Side-chain swaps in a nanobody modelled against a Drosophila Kunitz-domain protein

The starting design was a nanobody (VHH) of 118 residues, modelled against a BPTI/Kunitz inhibitor domain-containing protein from Drosophila; the target sequence may represent one domain of that protein. All structures and binding effects described here were computed, not measured.

Target sequence: MKFLLTLVCLALYVAHSQAQNVCVGRPVFQVCTGGRDEGNNNIFTCRFTAMNEMWWYESGARRCNRMSYRGCGGNNNRYCSQADCQQKCRR

Starting nanobody: QVQLQESGGGLVQAGGSLRLSCAASGTLSSYFNIGWYRQAPGKERELVAGITSDGGTAYADSVKSRFTISRDNAKNTVYLQMNSLKPEDTAVYYCAARLKSNLRIFYWGQGTQVTVSS

Predicted starting complex, target first:
């Protein structure tokens, strides 16, 4: 029983690791200003670069916040993870 | 749930061609848009080409006219024909299935290395 539960837990962990978000929406140059900008989906290619979770720095609150990125455009205040946003902007 | 396996990568001289395949286990059905993405060392993963379930295609500007994406629904396979390859095309190529009804759901393949020499 416990051995089977351990194997099931390990399998679930592996499946979860494979489902990690891989970021395709990161700007080449990033800043900690400009506010929230979710971009747009104005052209067909945007549906292939949209990201369900990106992060932006709110300078007034000194906080990184989650947003969905629509795939195209937007400003350079956009990060692939909370940790990256915090490391770059929360100083 | 969809599992994806890329194949067809390898070493090729500049100007050469390769055909990548993305074979799906499970249903590669009308519920998914499929894309090819690539990642060179030290760079972010970027879109190369995408195909919707109804056959619409999109290409990155850097590969337009050189690469062609296609799908064979009977074989549950998406192909990327890569012609006129350049050294800057060197990367690990990944296919990904993306659920049309919920863009938060990504299924990624393990990747296949493409190396374009000289």
């Amino acid at each position: 029983m416990k051995f089977l539960l351990t194997l099931v837990c390990l399998a679930l962990y592996v499946a979860h690791s494979q489902a990690q978000n891989v970021c395709v929406g990161r700007p080449v140059f990033q800043v900690c200003t400009g506010g929230r900008d979710e971009g747009n989906n104005n052209i067909f290619t945007c549906r292939f670069t949209a990201m369900n979770e990106m992060w932006w720095y709110e300078s007034g609150a000194r906080r990184c916040n989650r947003m969905s990125y629509r795939g195209c455009g937007g400003n350079n205040n956009r990060y692939c993870s909370q940790a990256d946003c915090q490391q770059k902007c929360r100083r | 749930q969809v599992q994806l396996q890329e194949s067809g990568g390898g070493l090729v001289q500049a100007g050469g061609s390769l055909r990548l395949s993305c074979a799906a286990s499970g249903t590669l059905s009308s519920y998914f848009n499929i894309g090819w993405y690539r990642q060179a060392p030290g760079k972010e993963r970027e879109l190369v080409a995408g195909i919707t379930s109804d056959g619409g295609t999109a290409y990155a500007d850097s590969v337009k006219s050189r690469f062609t994406i296609s799908r064979d629904n009977a074989k549950n396979t998406v192909y990327l024909q890569m012609n006129s390859l350049k050294p800057e095309d060197t990367a690990v190529y990944y296919c990904a299935a993306r659920l049309k009804s919920n863009l938060r759901i990504f299924y990624w393949g393990q990747g296949t290395q493409v190396t374009v020499s000289s």

Residues are numbered sequentially along each chain, without an antibody numbering scheme. The nanobody sat against a short target helix bearing Phe44, Thr45, Arg47 and Phe48, and against the loops nearby. Target Phe48 was surrounded by nanobody Asn33 in CDR1, Thr52 and Ala58 in CDR2, and Leu47 in the framework. Framework residues Tyr37, Arg45 and Trp108 covered target Val22 and Val24, while Glu44 formed a salt bridge with target Arg26. In CDR3, Arg98 hydrogen-bonded to the target backbone, and Arg104 lay against target Asn52, close to the like charge of target Arg66.

Each round made one or more swaps in the nanobody and compared the result with the reference, meaning the best design up to that point.

Round 1. Arg98Ser replaced the CDR3 arginine that hydrogen-bonded to the backbone of target Arg47 and Ala50. The variant was predicted to bind more weakly, and the starting design remained the reference. No reliable placement on the target emerged. Serine can donate a hydrogen bond, but it was probably too short to reach the backbone carbonyls available to arginine.

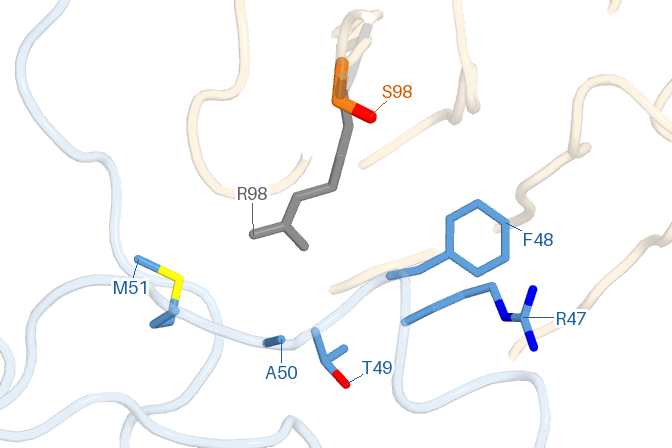
Arg98Ser overlaid on the earlier pose near target Arg47, Phe48 and Ala50, with the old side chain gray, the new one orange and target residues blue. Here and below, any dashes link polar atoms that lie close in one sampled model; the discussion ignores those that don't recur across predictions.

Round 2. Ala58Val/Arg98Lys changed the same arginine together with a CDR2 alanine that rested against target Phe44, Thr45 and Phe48. The calculation disfavored the pair, which was dropped. The binding arrangement became uncertain. Valine may have crowded the helix, or lysine may have been a poor substitute for arginine's broad guanidinium group; the effects could not be separated.

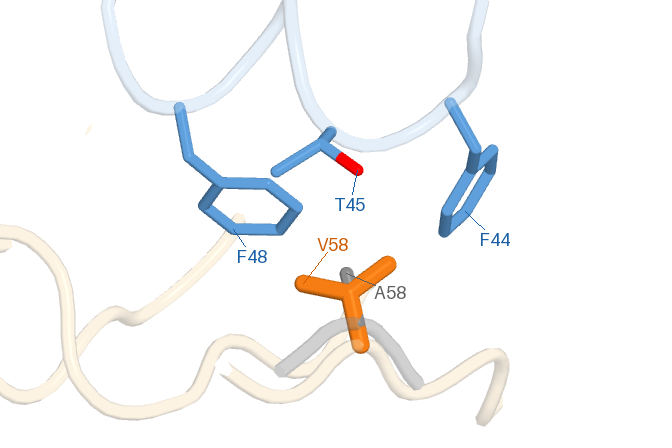
Ala58Val beside target Phe44, Thr45 and Phe48.

Round 3. Ala58Trp, made alone, put an indole ring where the alanine methyl group met target Phe44, Thr45 and Phe48. This variant was predicted to bind much more weakly and was discarded. It could not be positioned with confidence. Although an aromatic ring might seem suited to neighboring phenylalanines, the nanobody apparently lay too close to the helix to leave room for one.

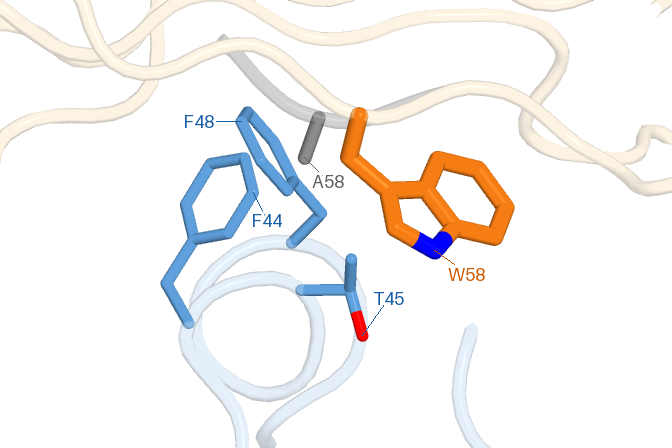
Ala58Trp with target Phe44, Thr45 and Phe48.

Round 4. Ile34Gln introduced a polar side chain at a CDR1 position that only grazed target Phe48. Predicted binding was essentially unchanged, so the reference stood. Glutamine was just as marginal a contact, suggesting that this side chain contributed little directly to the interface.

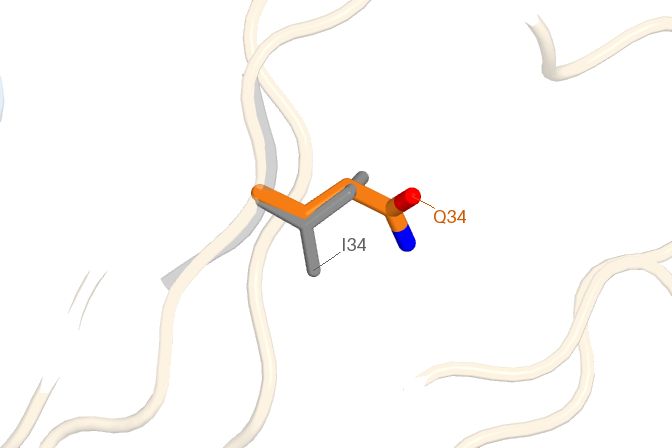
Ile34Gln with the old nanobody overlaid on the new pose, and no target residue near enough to be drawn.

Round 5. Ile34Val/Gly50Ile shortened that isoleucine and added a branched side chain in CDR2. Each original residue had only slight contact with target Phe48. The combination was strongly disfavored by the calculation and was not kept. No dependable complex was obtained. Since position 34 had tolerated glutamine, crowding of target Phe48 by Ile50 was the more plausible cause, although neither swap was tested alone.

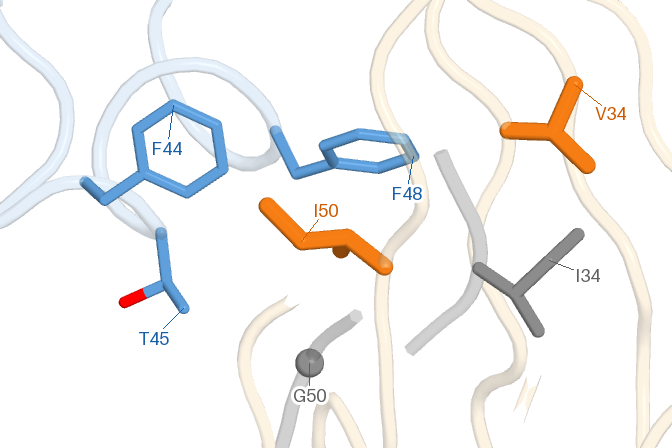
Gly50Ile and Ile34Val, shown with target Phe44, Thr45 and Phe48.

Round 6. Arg98Asn placed a short, neutral amide at the position that bonded to the backbone of target Arg47 and Ala50. Much weaker binding was predicted, and the arginine stayed. The model did not settle on a pose. As with serine, the ability to form hydrogen bonds seemed insufficient without the length to deliver them.

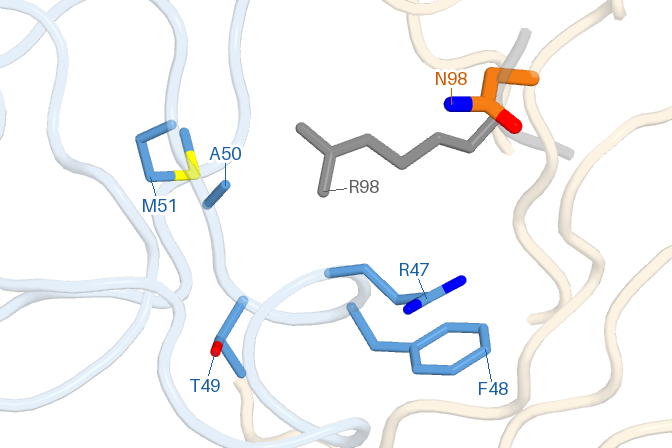
Arg98Asn superimposed on the earlier pose, near target Arg47, Phe48 and Ala50.

Round 7. Phe106Arg exchanged a CDR3 ring that scarcely reached target Ala50 for a long, positively charged side chain. The variant was predicted to bind more tightly and became the reference. Arg106 hydrogen-bonded to the backbone of target Phe48 and Ala50. The end of a helix exposes carbonyl oxygens that lack helical partners, and arginine probably gained by supplying donors that phenylalanine could not.

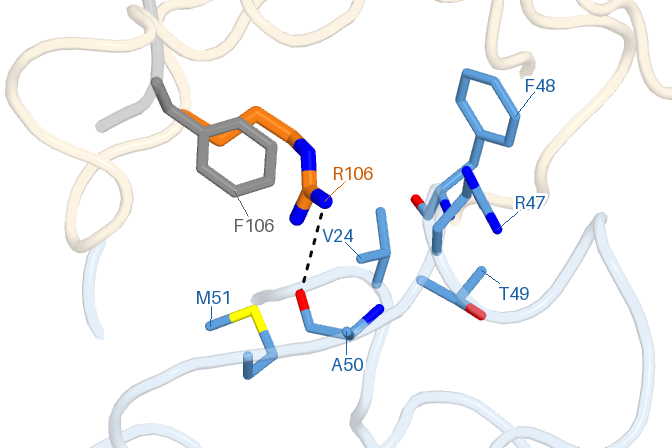
Phe106Arg near target Val24, Arg47, Phe48 and Ala50.

Round 8. Thr57Arg lengthened a CDR2 residue that lay at the fringe of target Phe44. The calculation neither favored nor disfavored it appreciably, and the round 7 design was retained. The arginine also only brushed that ring, so its added length and charge appeared to find no partner.

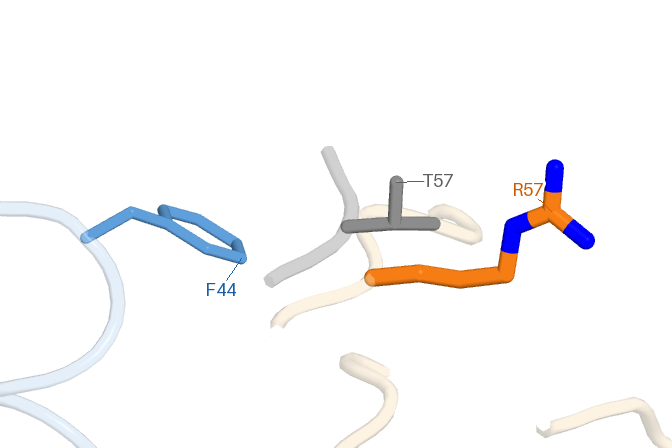
Thr57Arg next to target Phe44.

Round 9. Leu103Ala/Arg106Lys altered two CDR3 residues. Leu103 had bonded through its backbone to target Asn52, and Arg106 to the backbone of target Phe48 and Ala50. The pair was predicted to bind more weakly and was set aside. Ala103 made no lasting contact. Lys106 kept the bond to target Phe48 but not to Ala50, which bonded to nanobody Arg98 instead. Lysine may have been less able to span neighboring carbonyls, but the alanine could also have contributed.

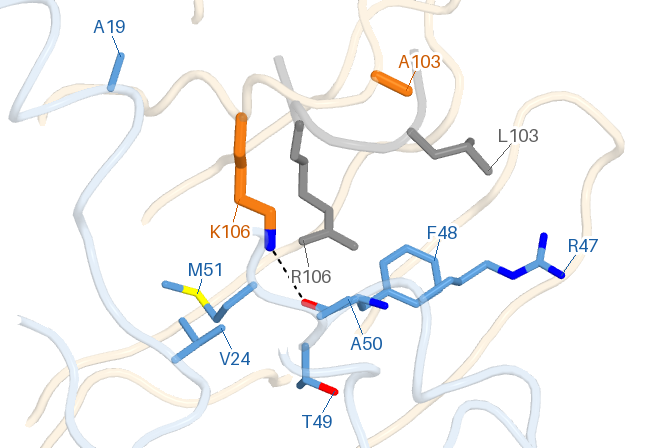
Arg106Lys and Leu103Ala, with target residues including Arg47, Phe48 and Ala50.

Round 10. Gly56Ser/Arg104Ser changed a CDR2 glycine that skimmed target Phe44 and the CDR3 arginine that lay against target Asn52. There was little difference in predicted binding, and neither swap was carried forward. Ser56 now rested on target Phe44, whereas Ser104 hardly reached Asn52. A gain may have offset a loss, or both contacts may have mattered little.

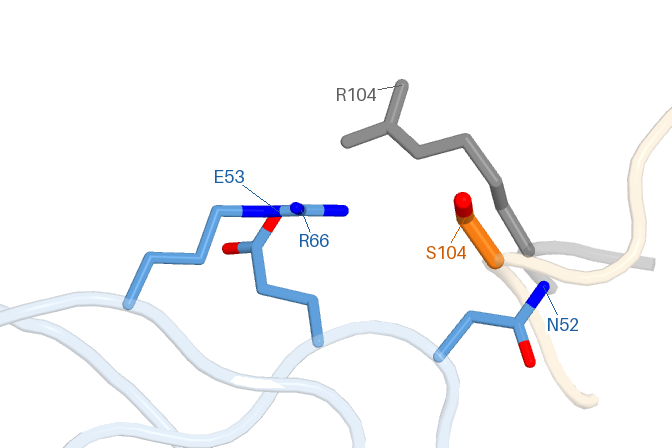
Arg104Ser with target Asn52, Glu53 and Arg66.

Round 11. Thr52Tyr/Arg98Thr enlarged a CDR2 residue packed against target Phe44 and Phe48 and shortened Arg98, which in this reference only lightly touched target Arg47 and Asn52. The calculation strongly disfavored the variant, leaving the reference unchanged. Its position on the target was unresolved. Tyrosine may have been too bulky beside the phenylalanines, but earlier results at position 98 made the threonine an equally credible cause.

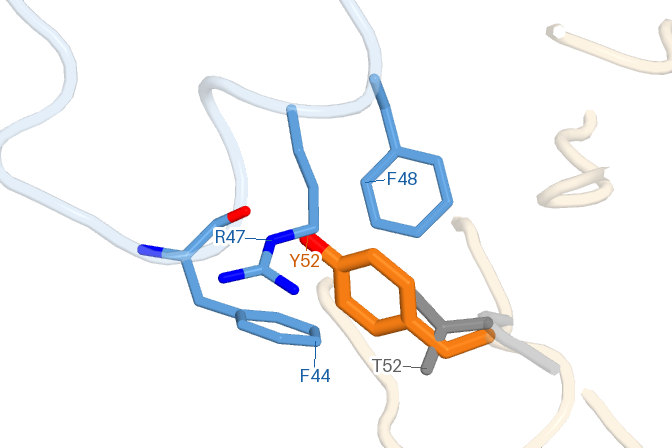
Thr52Tyr laid onto the earlier pose, with target Phe44, Arg47 and Phe48.

Round 12. Arg98Glu reversed the charge of the residue lying loosely by target Arg47 and Asn52. It was predicted to bind far more weakly and was rejected. No trustworthy pose was found, despite the possibility of pairing with target Arg47. Glutamate cannot donate hydrogen bonds to carbonyls, which may have mattered, although the sparse contacts of Arg98 in this reference did not explain so large an effect.

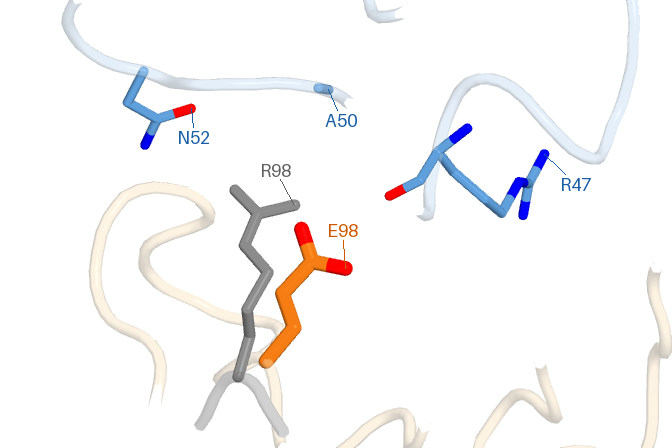
Arg98Glu placed on the earlier pose, beside target Arg47, Ala50 and Asn52.

Round 13. Thr57Arg/Leu103Val combined the swap at the edge of target Phe44 with a shortening of the leucine whose backbone bonded to target Asn52. The calculation favored this design, and it became the reference, with Arg106 retained. Arg57 still barely met target Phe44, and Val103 had no persistent target contact. Because Thr57Arg alone had been neutral, the gain pointed to the valine or to the combination. The contacts offered no explanation for it.

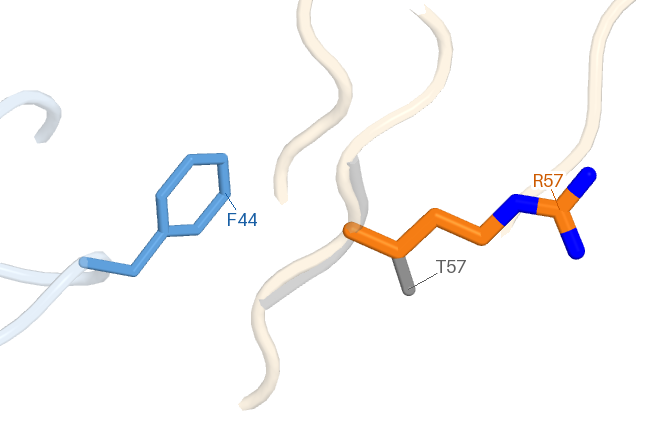
Thr57Arg near target Phe44, with the old nanobody superimposed on the new pose.

Round 14. Arg98Gln substituted a neutral amide for the arginine, which in the new reference hydrogen-bonded to the backbone of target Arg47. Predicted binding was much weaker, so Arg98 was kept. The variant had no well-defined placement. Taken with serine, asparagine and glutamate, this suggested that the position needed arginine's combination of reach, positive charge and hydrogen-bond donors.

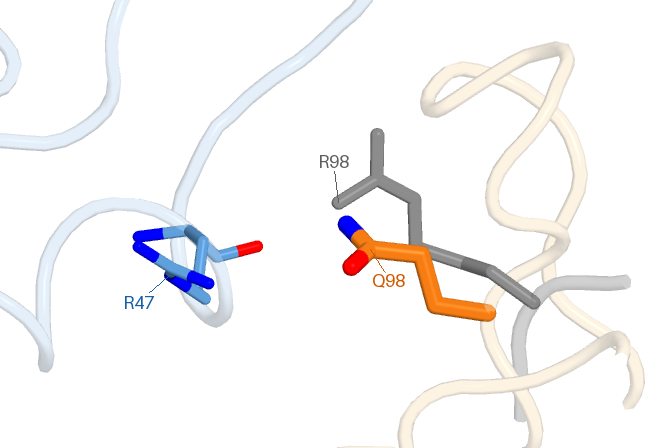
Arg98Gln overlaid on the earlier pose, next to target Arg47.

Round 15. Asn33Asp gave a negative charge, with little change in shape, to the CDR1 residue resting on target Phe48. Tighter binding was predicted, and the variant was adopted as the reference. Asp33 kept that packing and formed a salt bridge with target Arg47. Nanobody Phe32 and Thr52 also packed against that arginine, and the Phe32 backbone hydrogen-bonded to it, while Arg106 lost its bond to target Phe48. The carboxylate probably held the flexible target side chain where its neighbors could engage it.

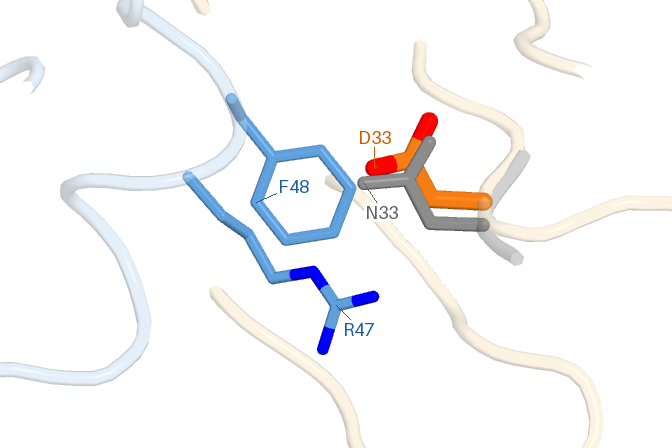
Asn33Asp with target Arg47 and Phe48.

Round 16. Arg104Tyr put an aromatic ring at the CDR3 position lying against target Asn52. The swap was disfavored by the calculation and was not retained. Tyr104 packed more broadly, across target Ala50, Met51 and Asn52. Nanobody Arg98 and Val103 now packed on target Arg47, and Arg106 regained its bond to Phe48, but Phe32 and Thr52 lost their hold on Arg47. The extra CDR3 contact seemed to come at the expense of a more valuable arrangement around that arginine.

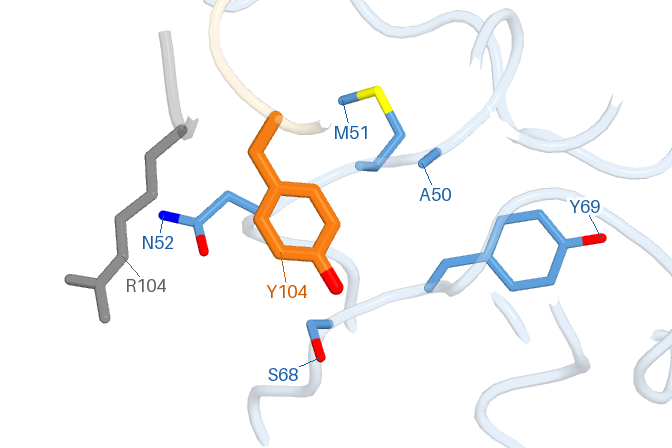
Arg104Tyr near target Ala50, Met51, Asn52 and Tyr69.

Round 17. Asp33Ser placed a small hydroxyl side chain where aspartate paired with target Arg47 and packed on Phe48. The variant was predicted to bind much more weakly, and Asp33 stayed. Serine still met target Phe48, but the salt bridge vanished and the nanobody shifted. Its Phe32 left target Arg47 and its Tyr37 left Val24, while its Leu47, Thr52 and Arg98 gained packing on target Thr45, Phe48 and Val24, respectively. The charge pair thus appeared to help fix the whole orientation.

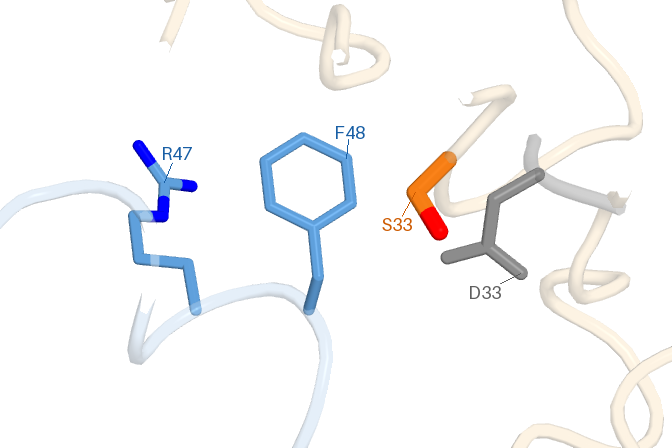
Asp33Ser beside target Arg47 and Phe48.

Round 18. Asp33Ser/Gly56Ile changed the partner of target Arg47 in the same way and added bulk at the glycine bordering target Phe44. This pair was heavily disfavored by the calculation and was dropped. Ile56 packed against target Arg47, but the nanobody shifted, with the same gains and losses elsewhere as in round 17. Nonpolar contact with the arginine apparently could not replace a salt bridge.

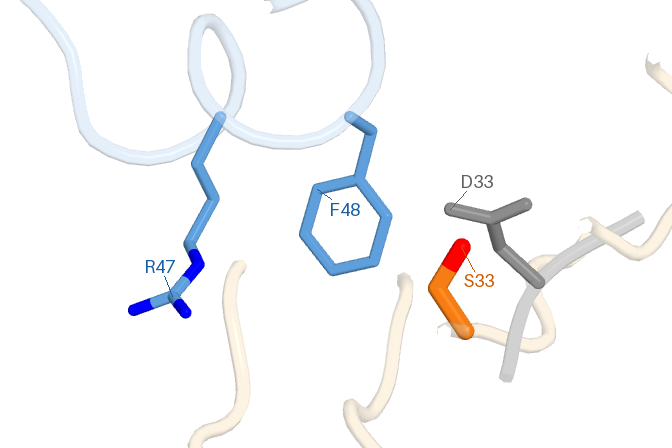
Asp33Ser shown with target Arg47 and Phe48.

Round 19. Ile34Phe introduced a ring next to Asp33, at the position that only grazed target Phe48. Weaker binding was predicted, and the reference was kept. Phe34 added no substantial contact. Nanobody Phe32 lost target Arg47 and Tyr37 lost its packing on target Phe48, although Thr52 and Arg98 gained packing on Phe48 and Arg47, respectively. The effect was probably indirect, with a rigid ring disturbing CDR1 where the more flexible glutamine had been tolerated in the starting design.

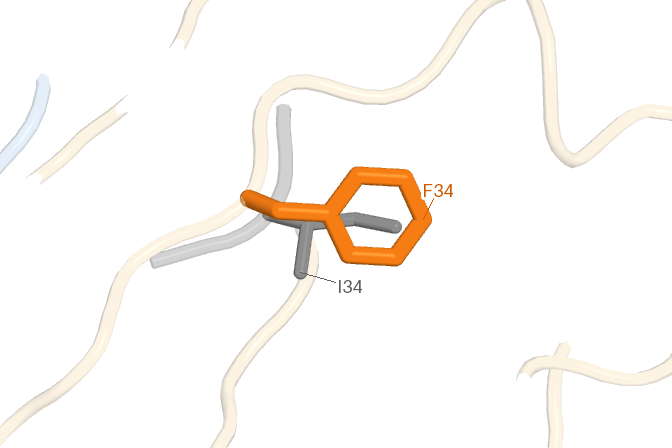
Ile34Phe, with no target residue close enough to be drawn.

The best design overall was that of round 15, carrying Asn33Asp/Thr57Arg/Leu103Val/Phe106Arg. It was predicted to bind much more tightly than the starting design, and its interface was modelled with confidence.

Final nanobody: QVQLQESGGGLVQAGGSLRLSCAASGTLSSYFDIGWYRQAPGKERELVAGITSDGGRAYADSVKSRFTISRDNAKNTVYLQMNSLKPEDTAVYYCAARLKSNVRIRYWGQGTQVTVSS

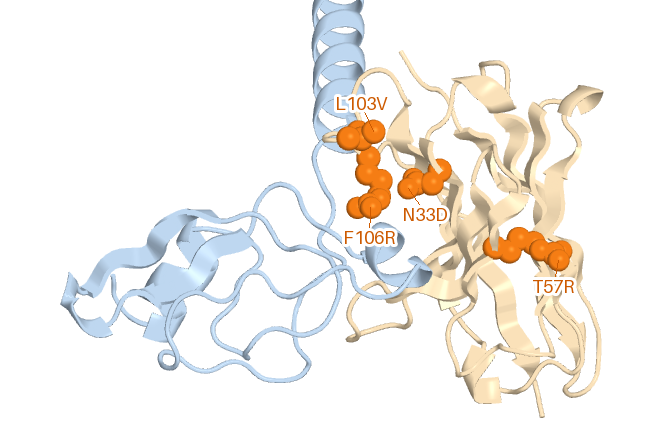
The whole final complex, with the target pale blue, the nanobody pale orange and side chains that differ from the start as orange spheres.

The predictions favored a binder that engaged the target helix in three ways. First, target Arg47 called for an acidic partner, supplied by nanobody Asp33 and supported by Phe32 and Thr52. Second, the backbone at the helix end suited long hydrogen-bond donors: in the final model, Arg98 bonded to target Arg47, despite their like charges, and Arg106 to target Arg47 and Ala50. Third, target Phe44 and Phe48 suited a close fit, with small residues at nanobody positions 50, 52 and 58, and Tyr37 and Leu47 against Phe48. Framework packing on target Val22, Val24 and Arg26 completed the core of the site, but was never varied.

The calculations argued against replacing Arg98, removing the charge at position 33, or adding rings at positions 34, 58 and 104. Bulk at positions 50 and 52 and lysine at 106 were also disfavored, though only in combination with other swaps. Peripheral positions 56 and 57 appeared permissive, and Val103 accompanied a predicted gain that remained unexplained. Additional packing was not favored when the contacts around target Arg47 were lost in exchange.